Substitutions in an antibody Fv against the signal recognition particle 9 kDa protein

A helical glutamate, hydrogen-bonded to the backbone of the binder's CDR-H3 loop, marks this site on the signal recognition particle 9 kDa protein of Nyssorhynchus. Every structure here is modelled, so each effect on binding is a prediction and not a measurement.

Target sequence: MVFVKSWEDFEIAAENMYMANPCQCRFTMKYTHARGAVVLKLTDNSKCVQYKTEVLSELKRIEKFSGNLIQMMASRE

Starting Fv: VH: EVQLVQSGAEVKKPGSSVKVSCKASGGTFSSYSYSWVRQAPGQGLEWMGVIYPKYGKTNYAQKFQGRVTITADESTSTAYMELSSLRSEDTAVYYCARTYRGTLPLWLVYWGQGTLVTVSS VL: NFMLTQPHSVSESPGKTVTISCTRSSGSIRNSYVQWYQQRPGSAPTTVIYEDDDRPSGVPDRFSGSIDSSSNSASLTISGLKTEDEADYYCQSSDPSRRRAVFGGGTKLTVL

Folding the sequences together gives this model.
């Protein structure tokens, strides 16, 4: 279980994990109630990468990347 | 700073093949994905396929499946597109395009100068 | 699968403002970033807007991009039109489910 320090590091790590094992990846996005924080997690059978942010200006790029990844995962290709 | 430099124009006969190169600079070659897009005279842009050099994976538009092969050589920072069984309707300018960042989203931002391929009897 | 629909042509006088639309046929326009390209005759496309509303270095701020979720469309707006803006303009998005890029049909902008 690894929290990465930057969004860019999360994008790279998530891309690497997905491409190595596309059928086994699971993605979650959780909103932390009290602080307005978002936690993203991508995991497969052996590895886990996470990113947490309270910075609202990051939400647009997080939403776009997450939506793209989820749609790729939902396609059986 | 980012540059995609393509090979020169080609004149080909029907039934032959063409291989176009796209040499990339500005950034680490395998950190991006490379698409090939063509434009027939007077027509719009038509996506042909993509290569993800880090992963050695490709994806092709259905129209070109079976005729197009996209490859990459990381040691020369060069992507290639080969189109076989050429027909006159394959006459077009062929462009390579690179993503702004990452590989998976096809948010094409950087373009090569184009390579005219003319297919004539 | 989805399509991006643009008007075939638009025209406007120098100094005025033009807006070119790009409508997505299915799924939300917000699902993927929209890019806009300018292509002058005989030249390669060049990017004037990426990631919906960002400008590459060297693109004047009179070029702007926007998203309208209610009409499921993106727009390129060019204010203070100049004769050098006369070109073809294409929008582009991605289809992650098909792992492909999707282009609009292109819009020919005529300045006067």
């Amino acid at each position: 279980m690894v929290f990465v320090k930057s969004w860019e590091d999360f994008e790279i790590a998530a891309e690497n994990m997905y491409m190595a094992n596309p059928c086994q990846c699971r993605f979650t996005m959780k909103y932390t109630h009290a602080r307005g924080a978002v936690v993203l997690k991508l995991t497969d059978n052996s590895k886990c990468v996470q990113y947490k942010t309270e910075v609202l200006s990051e939400l647009k790029r997080i939403e776009k990347f997450s939506g793209n990844l989820i749609q790729m995962m939902a396609s059986r290709e | 700073e980012v540059q995609l430099v393509q090979s020169g124009a080609e004149v080909k006969k029907p039934g032959s093949s063409v291989k176009v190169s796209c040499k990339a600079s500005g950034g680490t070659f395998s950190s991006y994905s490379y698409s090939w897009v063509r434009q027939a005279p007077g027509q719009g842009l038509e996506w042909m396929g993509v290569i993800y050099p880090k992963y050695g994976k490709t994806n092709y538009a259905q129209k070109f499946q079976g005729r197009v092969t996209i490859t990459a050589d990381e040691s020369t920072s060069t992507a290639y597109m080969e189109l076989s069984s050429l027909r006159s309707e394959d006459t077009a300018v062929y462009y390579c395009a690179r993503t702004y960042r990452g590989t998976l989203p096809l948010w094409l931002v950087y373009w090569g100068q184009g390579t005219l391929v003319t297919v004539s009897s | 699968n989805f399509m991006l629909t643009q008007p075939h042509s638009v025209s406007e006088s120098p100094g005025k403002t033009v807006t070119i639309s790009c409508t997505r046929s299915s799924g939300s326009i917000r699902n993927s970033y929209v890019q806009w390209y300018q292509q002058r005759p005989g030249s390669a496309p060049t990017t004037v807007i990426y990631e919906d509303d960002d400008r590459p270095s060297g693109v004047p701020d009179r070029f702007s991009g926007s998203i309208d979720s209610s009409s499921n469309s993106a727009s390129l707006t060019i204010s203070g039109l100049k004769t050098e803006d006369e070109a073809d303009y294409y929008c582009q998005s991605s289809d992650p489910s098909r792992r492909r890029a999707v282009f609009g049909g292109g819009t020919k902008l005529t300045v006067l």

Binder residues carry H: for the heavy chain or L: for the light chain, and target residues have no prefix. Numbering runs sequentially along each chain. Each candidate is compared with its parent, the best design up to that point.

1. For the candidate with glutamate in place of H:Thr103 and aspartate in place of L:Ser32, predicted binding is worse. In the parent, H:Thr103 lies against Glu15 and hydrogen-bonds to it through both backbone and side chain, while L:Ser32 grazes Lys64. The candidate has no reliable placement on the target. Repulsion between the new glutamate and Glu15 is plausible, though neither substitution is isolated. The parent stays.

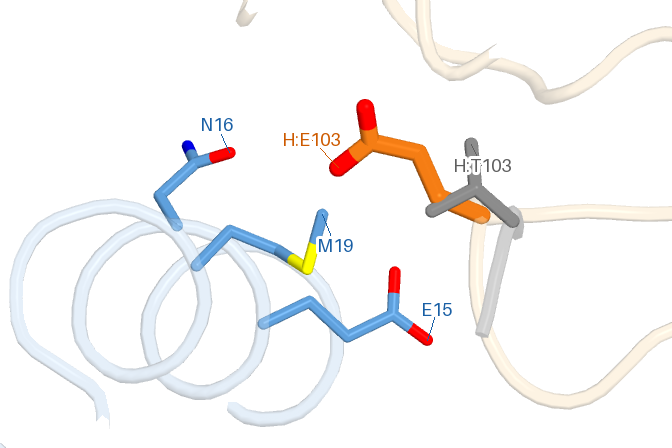
Glutamate (orange) in place of H:Thr103 (gray), with target residues Glu15, Asn16 and Met19 in blue. Only one of the repeated predictions is pictured each time, with dashes for its possible hydrogen bonds; the text goes by what most predictions agree on, which may be fewer bonds.

2. Introduced together, aspartate in place of L:Tyr33 and asparagine in place of L:Ser97 are a large setback for predicted binding. The parent's tyrosine rests against Lys60 and Lys64, and the backbone of L:Ser97 hydrogen-bonds to Ser75. The new complex is too uncertain to read. An acid might seem suited to lysines, but it probably cannot replace a ring covering their aliphatic stems, and the asparagine may also contribute. Neither is kept.

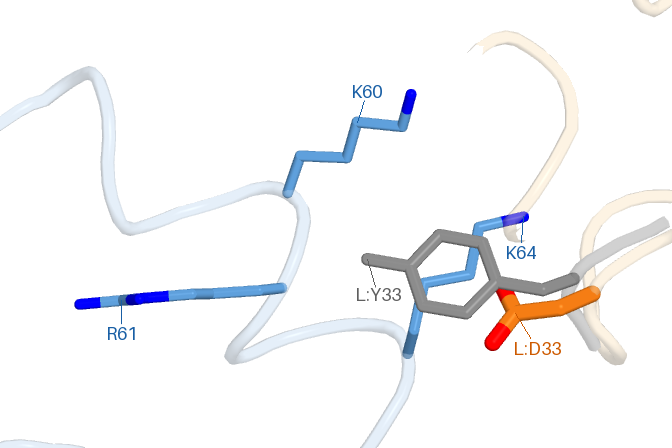
Aspartate in place of L:Tyr33, overlaid on the parent's pose near Lys60, Arg61 and Lys64.

3. With lysine in place of H:Tyr55, the complex is expected to form far less readily. This CDR-H2 tyrosine hydrogen-bonds to Asn16 and lies across Asn16 and Met19. No dependable pose emerges with lysine. The likely reason is that a flexible, charged chain lacks the broad face that suits this partly nonpolar patch. The tyrosine stays.

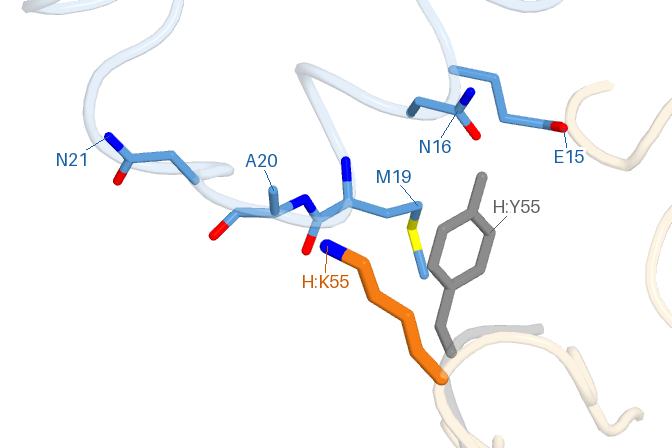
Lysine in place of H:Tyr55, overlaid on the parent's pose near Asn16, Met19 and Ala20.

4. Glycine in place of L:Arg99 yields a binder predicted to be about equivalent to the parent. The arginine hydrogen-bonds to Tyr18 and leans on Met72, whereas glycine makes no lasting contact. The backbone hydrogen bond from H:Leu104 to Glu15 also disappears. The contacts do not explain why these losses cost so little. The parent is retained.

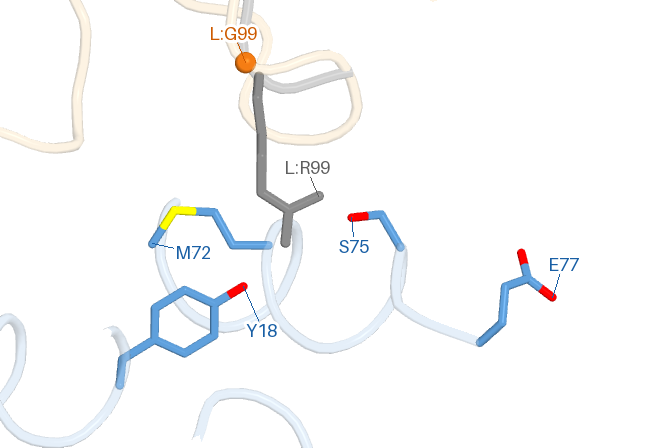
Glycine in place of L:Arg99, with Tyr18, Met72, Ser75 and Glu77.

5. If you put histidine in place of H:Gly102, predicted binding stays about where it is. Glycine only brushes Glu15, while histidine sits against Glu11 and hydrogen-bonds to it. However, H:Arg101 loses its salt bridge to Glu11, and L:Arg99 no longer rests on Met72. This looks like an exchange of partners for Glu11 with no net gain, and it is not carried forward.

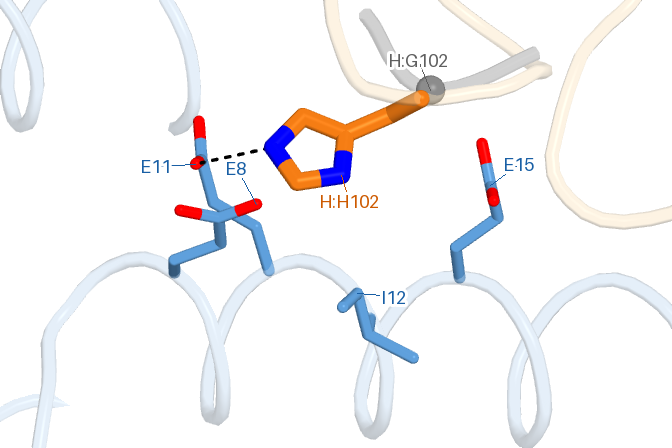
Histidine in place of H:Gly102, with Glu8, Glu11, Ile12 and Glu15.

6. Under evaluation are asparagine in place of H:Gly102, valine in place of L:Ile29 and tyrosine in place of L:Ser97, and the result is a far looser predicted binder. In the parent, the first two positions skim Glu15 and Lys64 respectively, and the L:Ser97 backbone bonds to Ser75. The candidate cannot be positioned with confidence. Crowding by the tyrosine is possible, but the three effects cannot be separated. All are dropped.

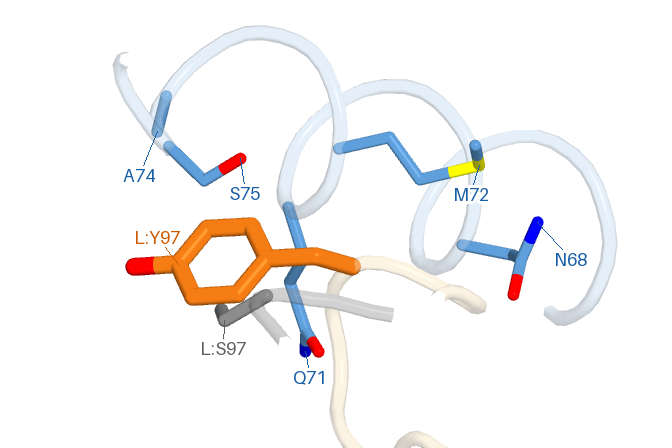
Tyrosine in place of L:Ser97, overlaid on the parent's pose near Gln71, Met72 and Ser75.

7. For the candidate with serine in place of L:Asp53, the modelled interface binds better. The CDR-L2 aspartate forms a salt bridge with Lys60, which serine scarcely reaches. The contacts do not account for the gain, although an exposed ion pair often repays little of the cost of shedding water. This candidate becomes the parent.

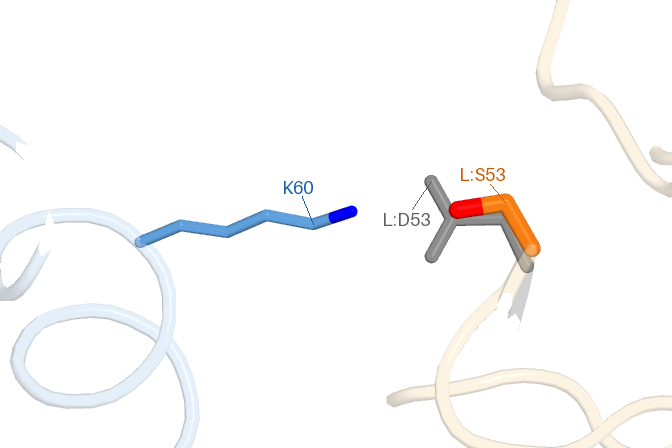
Serine in place of L:Asp53, beside Lys60.

8. Introduced together, leucine in place of H:Pro105 and phenylalanine in place of L:Ser94 improve predicted binding. Proline meets only Asn68, while leucine also reaches Phe65. Serine hardly touches Asn68, while phenylalanine covers both Asn68 and Met72. The L:Asn31 backbone and L:Ser32 gain hydrogen bonds to Asn68, and H:Trp107 leaves Lys64. Fuller burial of this helix's nonpolar face probably explains the gain, though neither substitution can be credited alone. Both carry forward.

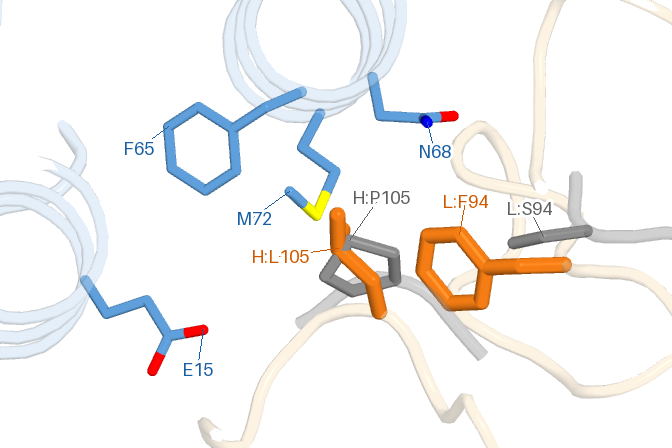
Leucine in place of H:Pro105 and phenylalanine in place of L:Ser94, with Phe65, Asn68 and Met72.

9. With glutamine in place of L:Phe94 and tryptophan in place of L:Arg99, the complex is expected to form far less readily. The parent's phenylalanine covers Asn68 and Met72, and its arginine rests on Met72 while hydrogen-bonding to Tyr18, Ser75 and the Met72 backbone. The candidate's contacts are unresolved. Lost nonpolar cover, a poorly fitting indole or both could be responsible. The parent stands.

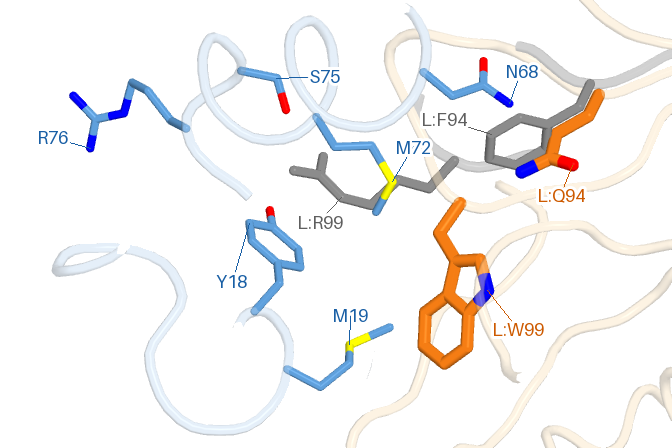
Tryptophan in place of L:Arg99 and glutamine in place of L:Phe94, with Tyr18, Asn68, Met72 and Ser75.

10. Phenylalanine in place of H:Lys57 yields a looser predicted binder. Lysine lies along Met19 and hydrogen-bonds to its backbone. Phenylalanine keeps the packing but cannot make that bond, and new contacts from H:Tyr55 to Ala20 and the Asn16 backbone do not compensate. The position appears to need a polar tip as well as a nonpolar stem, and lysine stays.

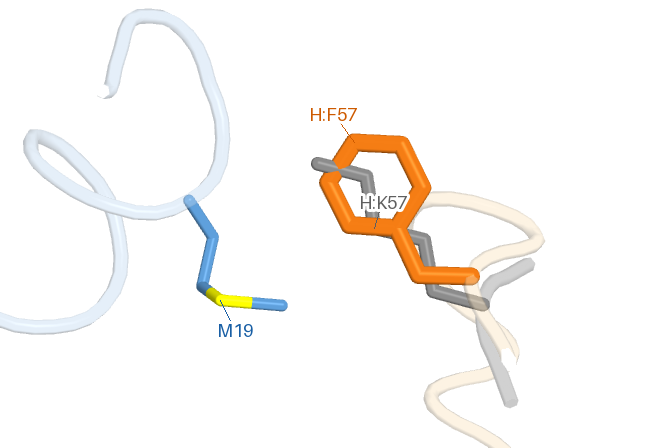
Phenylalanine in place of H:Lys57, beside Met19.

11. If you put arginine in place of H:Lys54 and histidine in place of H:Tyr100, computed binding is essentially unchanged. The lysine's hydrogen bond to Asn16 gives way to a glancing contact, and neither H:Tyr100 nor its replacement engages the target steadily. That hydrogen bond therefore seems to contribute little. Neither substitution is kept.

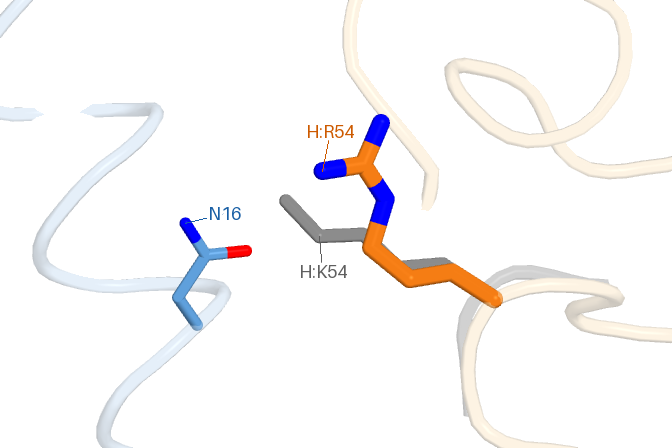
Arginine in place of H:Lys54, beside Asn16.

12. This candidate has leucine in place of H:Thr103, phenylalanine in place of L:Tyr33 and glutamate in place of L:Asp54, and it is predicted to bind more tightly than the parent. Leucine keeps the backbone hydrogen bond to Glu15 and trades the threonine hydroxyl's bond for packing against that residue. Phenylalanine rests on Arg61 and Lys64 as tyrosine does, and neither acid at L:54 has a steady contact. Elsewhere, H:Tyr55 gains Ala20 and a bond to the Asn16 backbone, H:Arg101 meets Glu8, and the L:Arg30 backbone loses its bond to Lys64. Closer seating of the heavy chain may explain the result, but no substitution is isolated. All three carry forward.

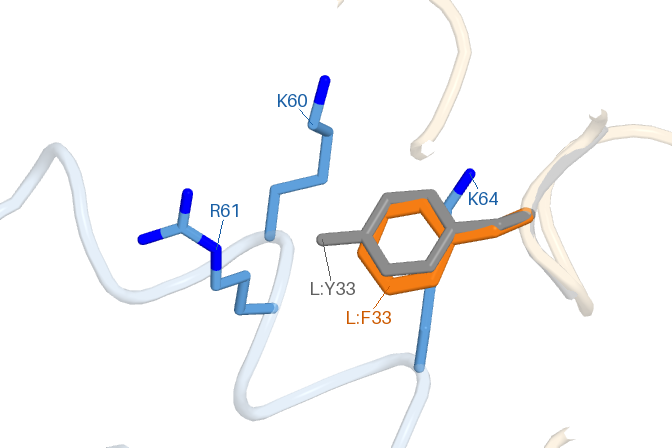
Phenylalanine in place of L:Tyr33, with Lys60, Arg61 and Lys64.

13. Introduced together, serine in place of H:Trp107 and tyrosine in place of L:Phe33 are an improvement for predicted binding. The tryptophan only grazes Glu11, and serine has no stable contact. The restored tyrosine keeps Lys64 but not Arg61, and H:Arg101 leaves Glu8. These thinner contacts do not explain the gain, although removing a bulky side chain might let CDR-H3 settle more easily. This is the new parent.

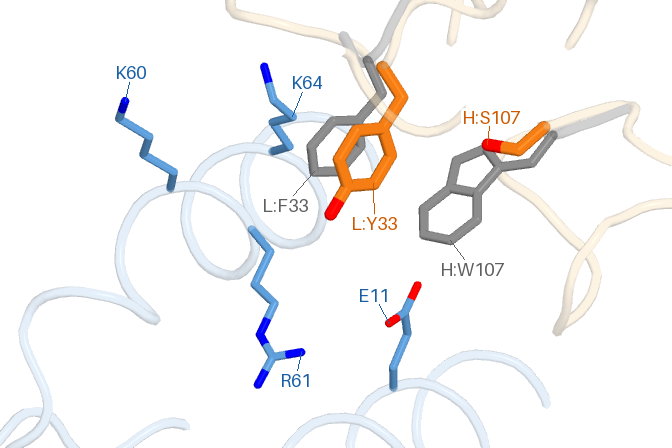
Tyrosine in place of L:Phe33 and serine in place of H:Trp107, with Glu11, Lys60, Arg61 and Lys64.

14. With arginine in place of H:Gly102 and isoleucine in place of L:Phe94, the complex is expected to form far less readily. Where glycine just skims Glu15, arginine lies against Glu11 and Glu15 and forms a salt bridge with Glu11. Isoleucine, however, loses Met72 and nearly loses Asn68. H:Tyr55 also gives up its packing on Asn16 and Ala20 and its bond to the Asn16 backbone. The lost packing seems to outweigh the new ion pairs, including one between L:Asp52 and Lys60, though either substitution could be the cause. Both are dropped.

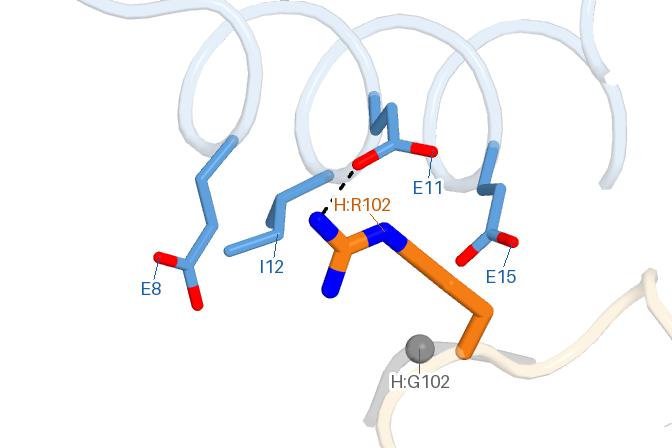
Arginine in place of H:Gly102, with Glu8, Glu11, Ile12 and Glu15.

15. Glutamine in place of H:Lys54, alanine in place of H:Leu103 and tyrosine in place of L:Ser32 together yield a looser predicted binder. Glutamine loses the hydrogen bond to Asn16, and alanine keeps the backbone bond to Glu15 without leucine's packing. Tyrosine gives up serine's bond to Asn68, lies on Asn68 and Gln71, and hydrogen-bonds to Gln71 and, through its backbone, to Lys64. H:Tyr55 leaves Ala20. The losses apparently exceed the gains, in unknown shares, and the parent stays.

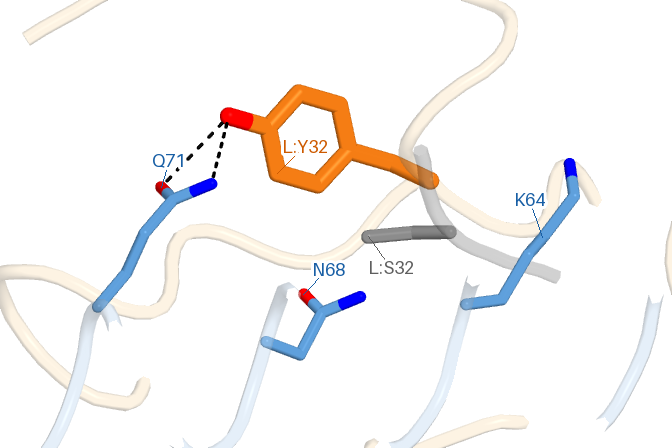
Tyrosine in place of L:Ser32, with Lys64, Asn68 and Gln71.

16. If you put glycine in place of H:Arg101 and leucine in place of L:Ser32, predicted binding goes down. Glycine removes the salt bridge to Glu11 and only brushes Ile12. Leucine bonds to Lys64 through its backbone but lacks the hydroxyl that serine offers Asn68. L:Phe94 also slips off Asn68, while L:Tyr33 gains Arg61. Either lost polar contact could matter, and neither substitution is kept.

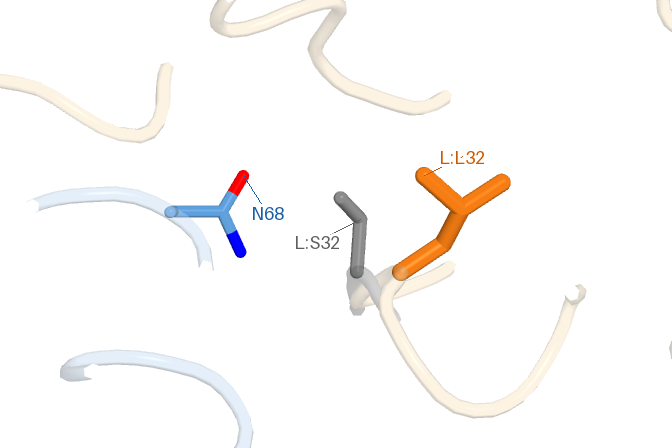
Leucine in place of L:Ser32, beside Asn68.

17. Under evaluation are phenylalanine in place of H:Leu105 and leucine in place of L:Asp52, and the result is predicted to bind about as tightly as the parent. The ring keeps Phe65 and Asn68 and adds Leu69 and Met72, while L:Leu52 forfeits the salt bridge to Lys64. L:Asn31 gains packing on Lys64, and L:Tyr33 on Phe65 and Asn68, but Asn68 loses its bond to L:Ser32 and its packing with L:Phe94. Gains and losses may simply cancel. The parent is retained.

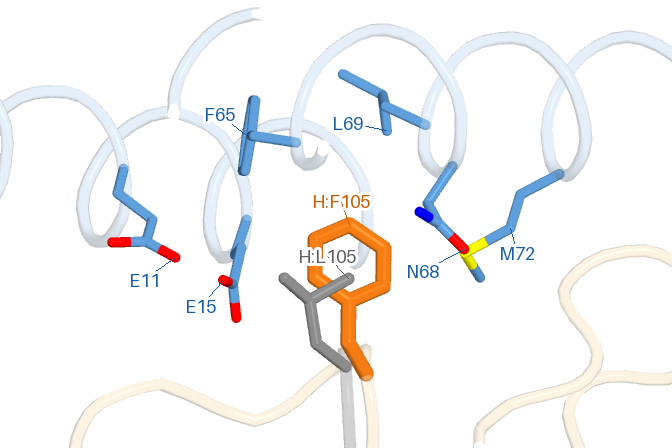
Phenylalanine in place of H:Leu105, with Phe65, Asn68, Leu69 and Met72.

18. For the candidate with threonine in place of L:Ser97, the modelled interface binds much as before. In this parent the serine has only a faint contact with Ser75, whereas threonine makes a backbone hydrogen bond to it. A bond at the rim of the site probably competes with water and adds little. Serine stays.

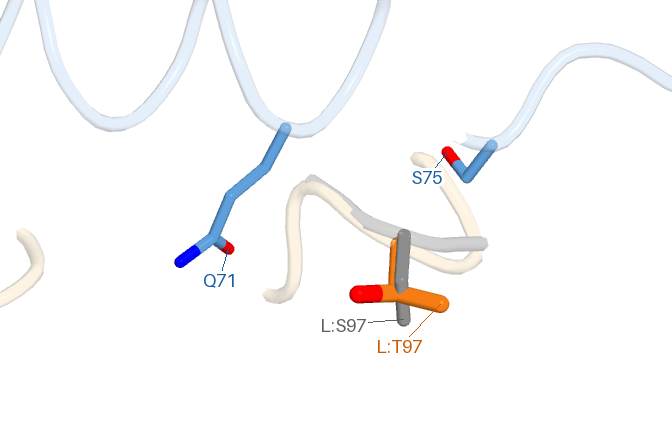
Threonine in place of L:Ser97, with Gln71 and Ser75.

The best design overall is candidate 13, which has a confidently modelled interface and is predicted to bind far better than the start. It carries H:Leu103, H:Leu105, H:Ser107, L:Ser53, L:Glu54 and L:Phe94.

Final Fv: VH: EVQLVQSGAEVKKPGSSVKVSCKASGGTFSSYSYSWVRQAPGQGLEWMGVIYPKYGKTNYAQKFQGRVTITADESTSTAYMELSSLRSEDTAVYYCARTYRGLLLLSLVYWGQGTLVTVSS VL: NFMLTQPHSVSESPGKTVTISCTRSSGSIRNSYVQWYQQRPGSAPTTVIYEDSERPSGVPDRFSGSIDSSSNSASLTISGLKTEDEADYYCQSFDPSRRRAVFGGGTKLTVL

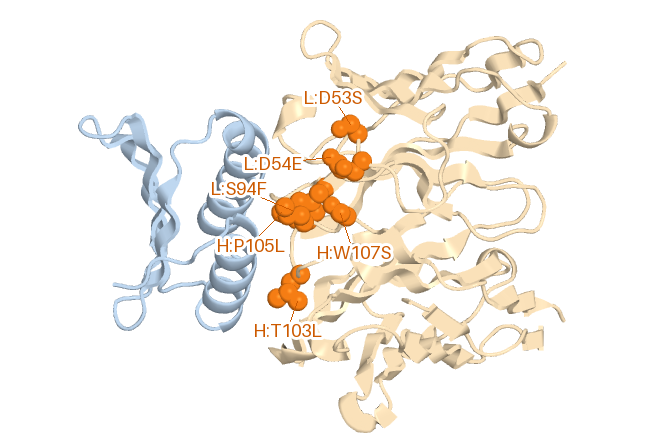
The whole final complex, with the target pale blue, the binder pale orange and side chains that differ from the start as orange spheres.

The predictions favor a binder that covers nonpolar patches on the target's helices and sets polar contacts around them. On one side of the site, the backbones of H:Leu103 and H:Leu104 hold Glu15, the H:Leu104 side chain spans Tyr18, Met19 and Met72, and H:Arg101 pairs with Glu11. Asn16 and Met19 suit a hydrogen-bonding aromatic at H:55, with a long hydrogen-bond donor at H:57. On the other side, Phe65, Asn68 and Met72 suit large nonpolar residues at H:105 and L:94, with phenylalanine favored at L:94. A small hydroxyl at L:32 serves Asn68, while a ring at L:33 and an acid at L:52 meet Lys64. Serine is favored at L:53 and appears to suit H:107. Many of these preferences rest on combined substitutions and remain inferences.

The predictions disfavor charged replacements for the rings at H:55 and L:33, loss of the polar tip at H:57 and, less certainly, an acid beside Glu15 or loss of the ring at L:94. They also give little reason to add contacts for their own sake, since candidates with a new hydrogen bond or salt bridge from H:102 or L:97 show no gain in predicted binding.